Side-chain replacements in a minibinder against a Streptomyces ATPase domain protein

The target is a histidine kinase/HSP90-like ATPase domain-containing protein from Streptomyces, and the sequence may represent only one domain. The site comprises two helices and the loop between them. All structures and binding effects described here come from prediction, not measurement.

Target sequence: MTFAPLALPPPPAALTLERRLTIRSLLPPRDAQAARIQALTCMATFGWPDPLGLAVATVDHLVRNASQFGRCADKEIGLRIARTEADDLLIDVTDHNPEFPSFEQAAAGFLGKGLWRIAQYGGVVSWHPHECGLGKTVRAVLRGDRS

Starting binder, 74 residues: MKEEALKILRKTLKEFEELLKKYPKFKKPHKHIIRVAKYAINGSKQDVSDEEILQYVKIAINALEKSIKEIKNS

The predicted pose of the binder on its target:
Amino acid sequence: MTFAPLALPPPPAALTLERRLTIRSLLPPRDAQAARIQALTCMATFGWPDPLGLAVATVDHLVRNASQFGRCADKEIGLRIARTEADDLLIDVTDHNPEFPSFEQAAAGFLGKGLWRIAQYGGVVSWHPHECGLGKTVRAVLRGDRS
Amino acid sequence: MKEEALKILRKTLKEFEELLKKYPKFKKPHKHIIRVAKYAINGSKQDVSDEEILQYVKIAINALEKSIKEIKNS
Repeated sequence: MTFAPLALPPPPAALTLERRLTIRSLLPPRDAQAARIQALTCMATFGWPDPLGLAVATVDHLVRNASQFGRCADKEIGLRIARTEADDLLIDVTDHNPEFPSFEQAAAGFLGKGLWRIAQYGGVVSWHPHECGLGKTVRAVLRGDRS
Repeated sequence: MKEEALKILRKTLKEFEELLKKYPKFKKPHKHIIRVAKYAINGSKQDVSDEEILQYVKIAINALEKSIKEIKNS
């Protein structure tokens, strides 16, 4: 299934747990490492067990993209990791570039498998520019084990 | 050294798994802790720096010890 960007703000999610973090951006590999460590900490605290590898990999990919393409030099990358009432995991990454022209190609797997993989596991990837025009948020919603 | 840290993690995980066998009602609410510990162990077998592995191990051991304490105090 191929994602298409929606020209609308994402709906507010009903959250049961939330962790908001910032990462002072230095270099993509270091920023992604910091994000992976925070993701594992959140998974240990939140009690959201499946799929743990996908959750950490998703955080890694979104933060690496923000670090690399998000105009974050000497600025902070925003990271939200949350559980919803439906026991889904919500990951928001905020950067300082209001544009994502390659989103469709990335979601379809033409620019690597990071975003594409989310849909293969039944998740949803989306993004929206901020109303202020100074950045964007990229959102992944990962399905938890509903059984 | 990461080998020593991983040995401690594996031992703690084994103790936790044995505790869950003794008290099965705690298996479901603590399943995620086992997943975190196994993730940290698996990372040591991949191209992940020793520094990052040590942080994963610290997270996992802290989570395991907290859960062991909660079960023993219940």

On the binder's third helix, H32, V36 and Y39 cover a largely nonpolar patch formed by target L40, A44, G47, L52 and V56. H32 also hydrogen-bonds to the target's A44 backbone, and R35 forms a salt bridge with target D50. On the fourth helix, Q55, Y56 and I59 meet target I37, L40 and T41, while E52 lies against target Q33 and pairs with target R36. Each trial alters the parent sequence, the best binder up to that point.

Trial 1 replaces H with K at position 32 and I with V at 59. The binder is predicted to hold the target far more loosely than the parent does. No reliable complex emerges, so the new contacts are unknown. Lysine lacks the ring that rests against target A44 and G47, and valine offers target L40 and T41 less surface; either could matter.

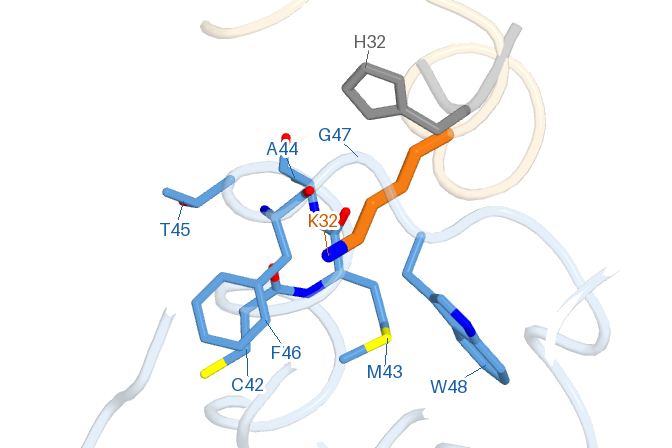
H to K at position 32, overlaid on the parent pose near target A44 and G47, with the old side chain gray, the new one orange and target residues blue. Only one of the repeated predictions is pictured each time, with dashes for its possible hydrogen bonds; some don't hold up in repeat predictions, and the text doesn't count them.

In trial 2, with R to W at position 35 and Y to W at 56, predicted binding is much weaker. W35 leans on target P51 in place of the salt bridge to D50, while W56 still meets target L40. Binder Y39 also loses target L52, and I59 loses target T41, suggesting that the added bulk unsettles neighboring contacts.

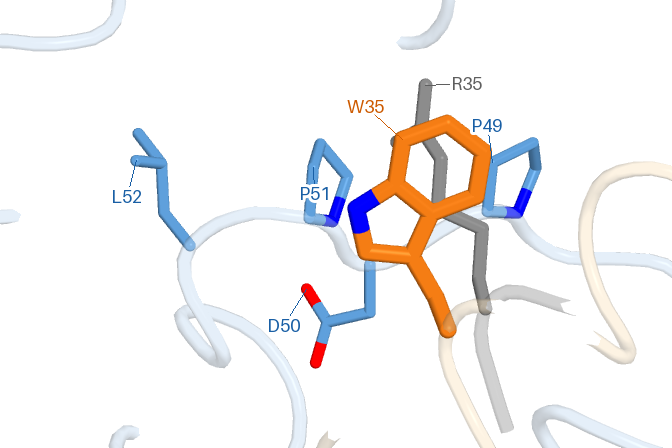
R to W at position 35, beside target D50 and P51.

Trial 3 combines I to K at position 8, R to N at 35, Y to F at 39 and Q to K at 46, which improves predicted binding. N35 trades the salt bridge for hydrogen bonds to target D50 and the P49 backbone, so a short amide may suit this loop. F39 keeps target L40, L52 and V56, nonpolar partners with little use for a hydroxyl. Positions 8 and 46 make no lasting target contact before or after. No single replacement can be credited, and all four enter the parent sequence.

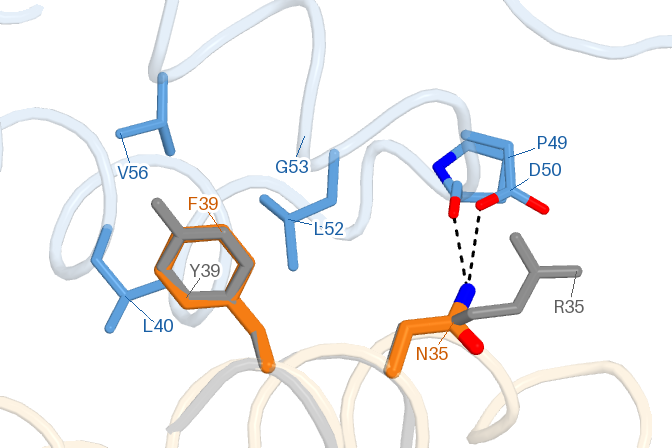
Y to F at position 39 and R to N at 35, with target L40, P49, D50, L52 and V56.

In trial 4, H to Y at position 32, V to L at 36, Y to F at 56 and I to R at 59 are expected to lower affinity sharply. The binding pose is unresolved. Larger residues may crowd target A44, and arginine brings charge to where I59 covers target L40 and T41.

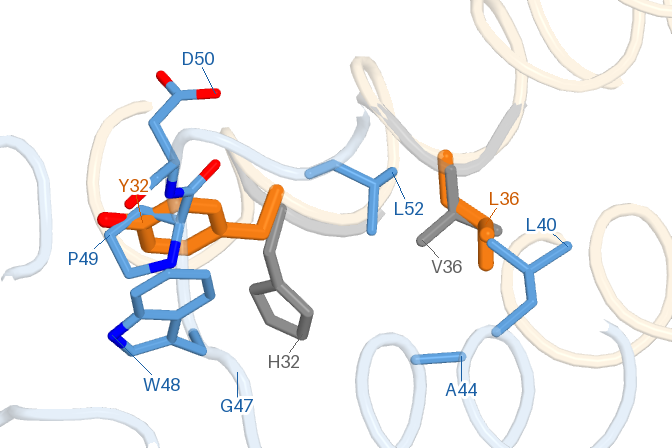
H to Y at position 32 and V to L at 36, overlaid on the parent pose near target L40, A44 and G47.

For trial 5, with K to P at position 31, E to I at 52, I to L at 59 and A to V at 63, computed affinity declines steeply. No dependable pose is found. The parent's K31 and E52 form salt bridges with target D50 and R36, respectively, which neither new residue can make. Proline may also distort the third helix.

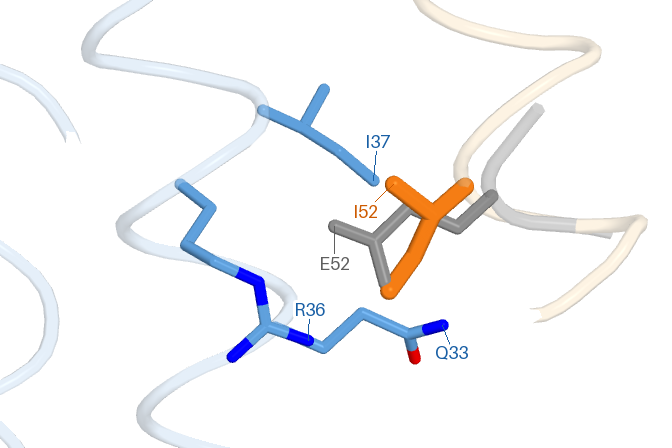
E to I at position 52, overlaid on the parent pose near target Q33, R36 and I37.

After N to H at position 35, F to Y at 39, Y to L at 56 and I to K at 59 in trial 6, the modelled hold is far looser. The geometry is uncertain. Tyrosine at 39 is accommodated in the starting binder, so likelier causes are disturbed hydrogen bonds at 35, the lost ring over target I37 and L40, or the charge at 59.

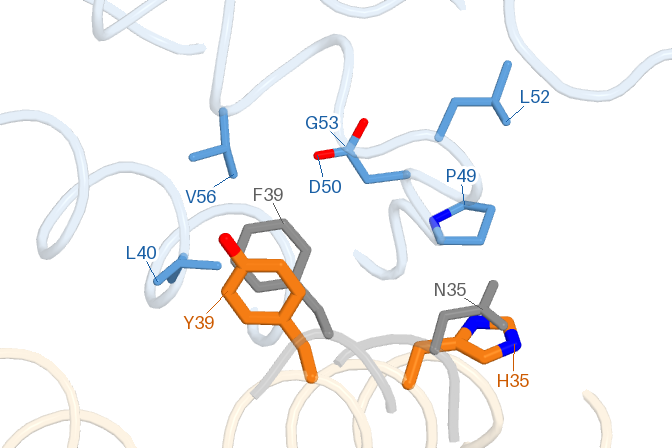
F to Y at position 39 and N to H at 35, with target L40, P49, D50 and L52.

In trial 7, with I to F at position 33 and I to L at 59, the predicted association is much weaker. F33 only grazes target A44, as I33 does, and L59 retains target L40 and T41. Binder E52 loses target I37, but the contacts do little to explain so large a decline.

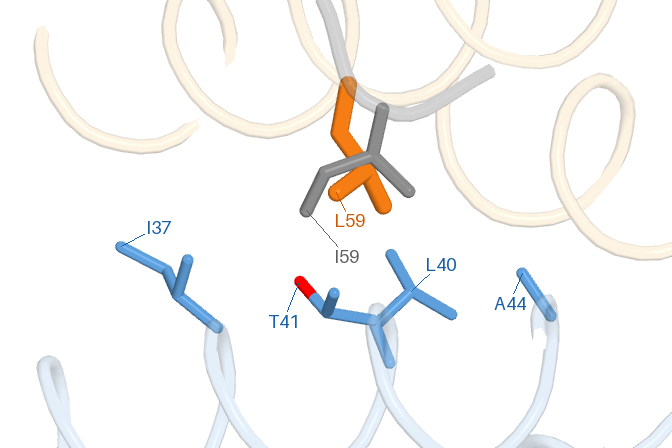
I to L at position 59, with target L40 and T41.

Trial 8 introduces H to L at position 32, F to L at 39, I to Y at 59 and A to G at 63, severely impairing predicted binding. The binder cannot be placed reliably. Rings are removed from beside target A44 and L52, while a bulky one is added by target T41. Glycine may also destabilize the fourth helix.

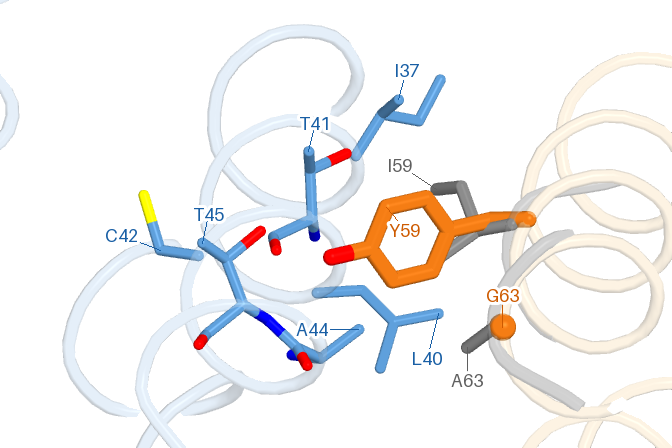
I to Y at position 59 and A to G at 63, overlaid on the parent pose near target L40, T41 and A44.

In trial 9, E to H at position 52 and Y to Q at 56 are expected to reduce affinity greatly. No trustworthy complex results. Histidine cannot supply the negative charge that pairs with target R36, and polar glutamine is probably a poorer cover for target I37 and L40.

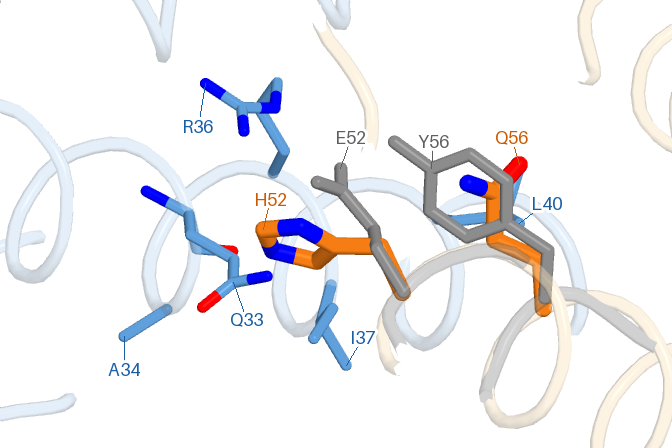
E to H at position 52 and Y to Q at 56, overlaid on the parent pose near target R36, I37 and L40.

For trial 10, with I to W at position 33 and S to A at 49, predicted affinity falls markedly. W33 makes fuller contact with target A44 than I33 does, and position 49 still only brushes target Q33. These contacts do not explain the loss, although tryptophan might strain the binder's own packing.

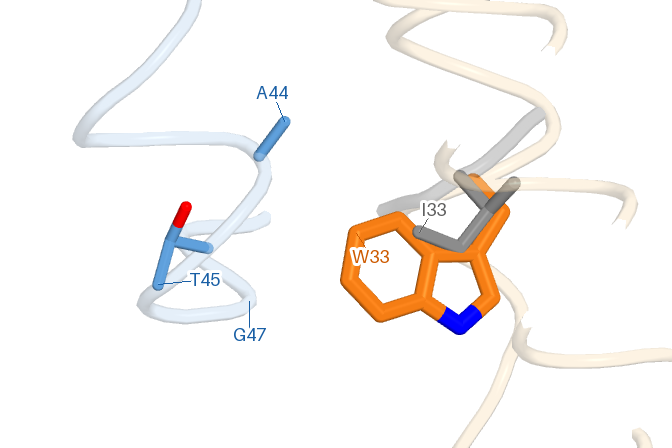
I to W at position 33, beside target A44.

After I to N at position 33, N to I at 35, Q to E at 55 and A to D at 63 in trial 11, the binder is predicted to attach far more loosely. Its placement is undetermined. Isoleucine cannot make the side-chain hydrogen bonds of N35, and the new acids occupy positions that face nonpolar target I37 and A44 in the parent.

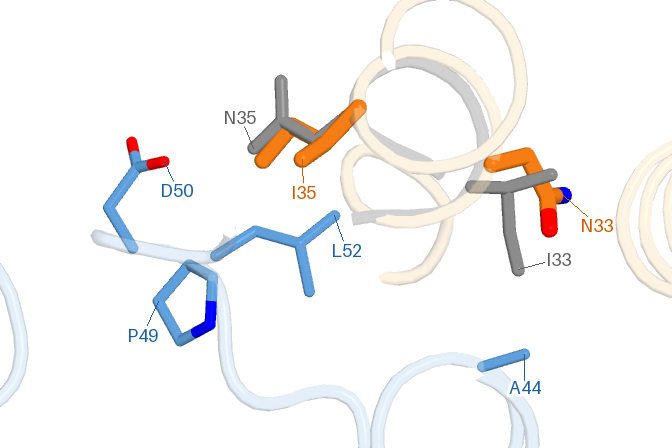
N to I at position 35 and I to N at 33, overlaid on the parent pose near target A44, P49 and D50.

In trial 12, with V to L at position 36 and Q to L at 55, modelled binding is much weaker. L36 keeps target L40 but exchanges A44 for L52. L55 still meets target I37, which binder E52 no longer reaches. The longer residue at 36 may shift the fit, though its effect is not isolated.

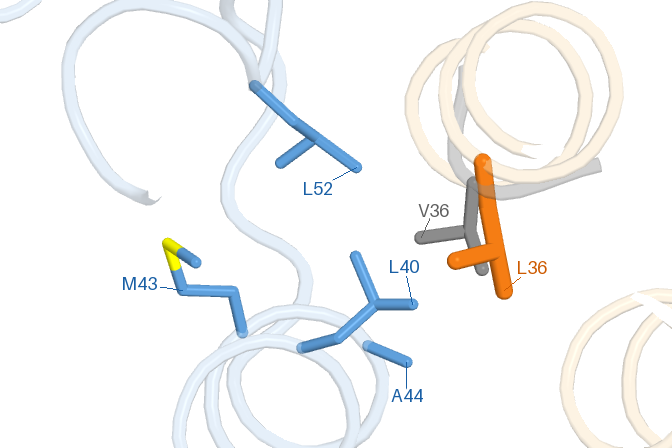
V to L at position 36, with target L40, A44 and L52.

Trial 13 introduces Y to H at position 23, H to R at 32, I to M at 53 and Q to E at 55, strongly impairing predicted binding. No credible pose is obtained. Y23 and I53 have no persistent target contact in the parent, whereas the new charges replace residues lying against target A44, G47 and I37, a plausible mismatch.

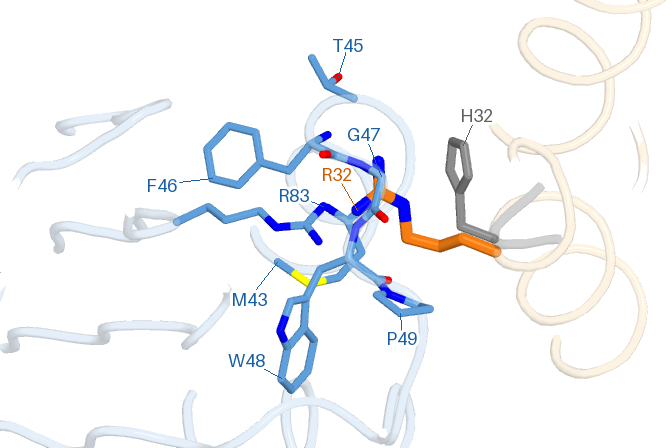
H to R at position 32, overlaid on the parent pose near target G47 and W48.

In trial 14, S to A at position 49 and E to K at 70 are expected to raise affinity. Position 49 skims target Q33 as before, and neither residue at 70 engages the target steadily, so the contacts leave the gain unexplained. Both replacements join the parent sequence. Since A49 is compatible with improvement, W33 is the likelier liability in trial 10.

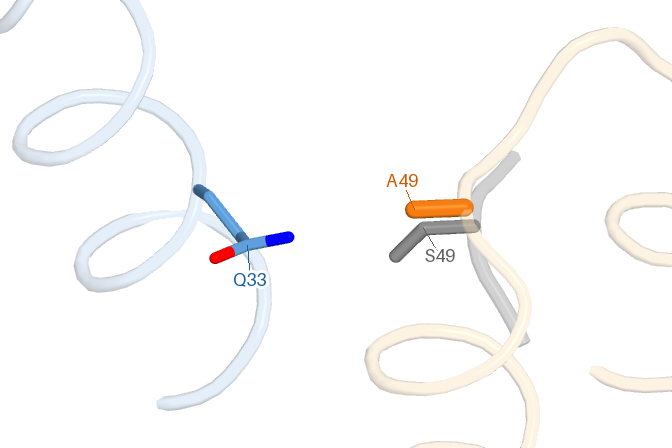
S to A at position 49, beside target Q33.

For trial 15, with E to G at position 52 and I to N at 59, computed affinity drops steeply. The pose is again unresolved. Glycine removes a side chain that now hydrogen-bonds to target Q33 besides pairing with R36, and asparagine probably covers target L40 poorly.

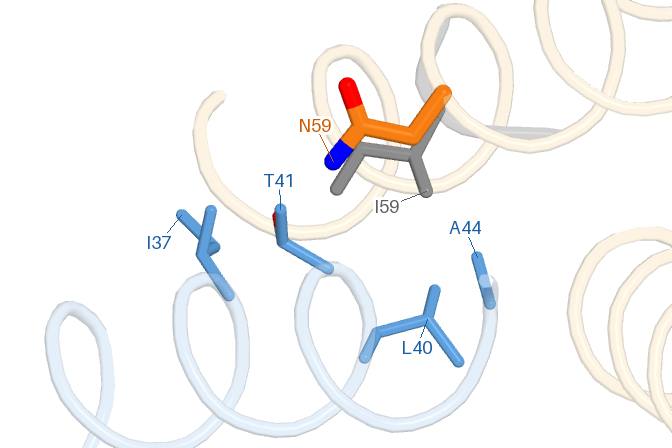
I to N at position 59, overlaid on the parent pose near target L40 and T41.

After F to M at position 39 and Y to W at 56 in trial 16, the predicted hold is far looser. No arrangement is modelled with confidence. Flexible methionine may fill the patch of target L40, L52 and V56 less well than a ring, and tryptophan may be oversized beside target I37 and L40.

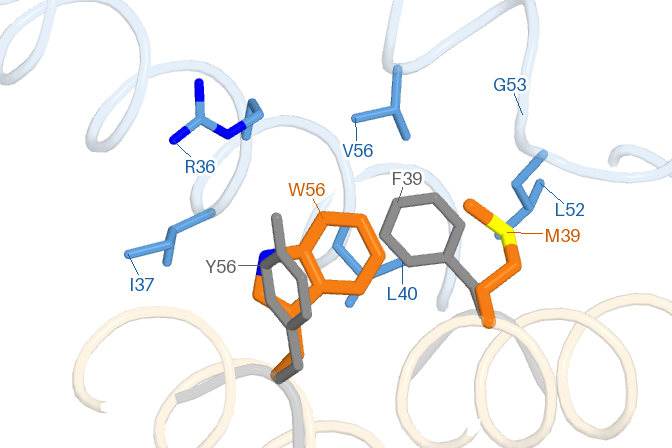
F to M at position 39 and Y to W at 56, overlaid on the parent pose near target I37, L40, L52 and V56.

The best design is the trial 14 variant, which also carries the replacements of trial 3. It is predicted to bind far better than the starting binder, with a confidently modelled interface.

Final sequence: MKEEALKKLRKTLKEFEELLKKYPKFKKPHKHIINVAKFAINGSKKDVADEEILQYVKIAINALEKSIKKIKNS

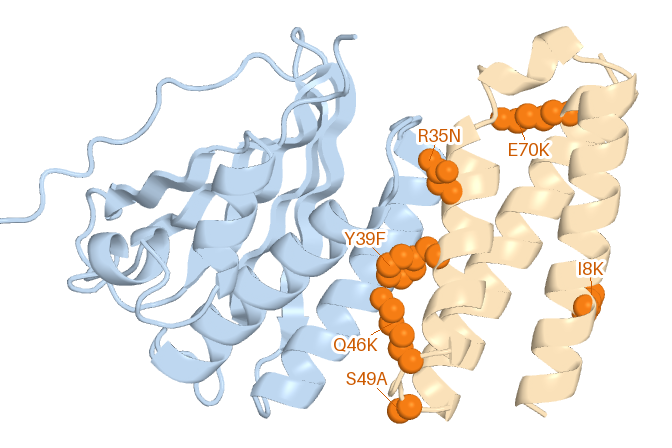
The final complex, with the target pale blue, the binder pale orange and side chains differing from the start as orange spheres.

The predictions favor a close-fitting nonpolar center around target L40, supplied by a compact V36, aromatic F39 and Y56, and a branched I59. Around it, they favor the H32 ring against target A44 and G47, a neutral Q55 against target I37, a short hydrogen-bonding N35 at target P49 and D50, and an acidic E52 at target Q33 and R36. They disfavor variants with large aromatics at 33, tryptophan at 35 or 56, leucine at 36, added charge over the nonpolar surface, or no acid at 52. Every variant altering H32, Y56 or I59 also fares much worse, even with conservative replacements. Because replacements always come in groups, these preferences remain inferences about individual positions.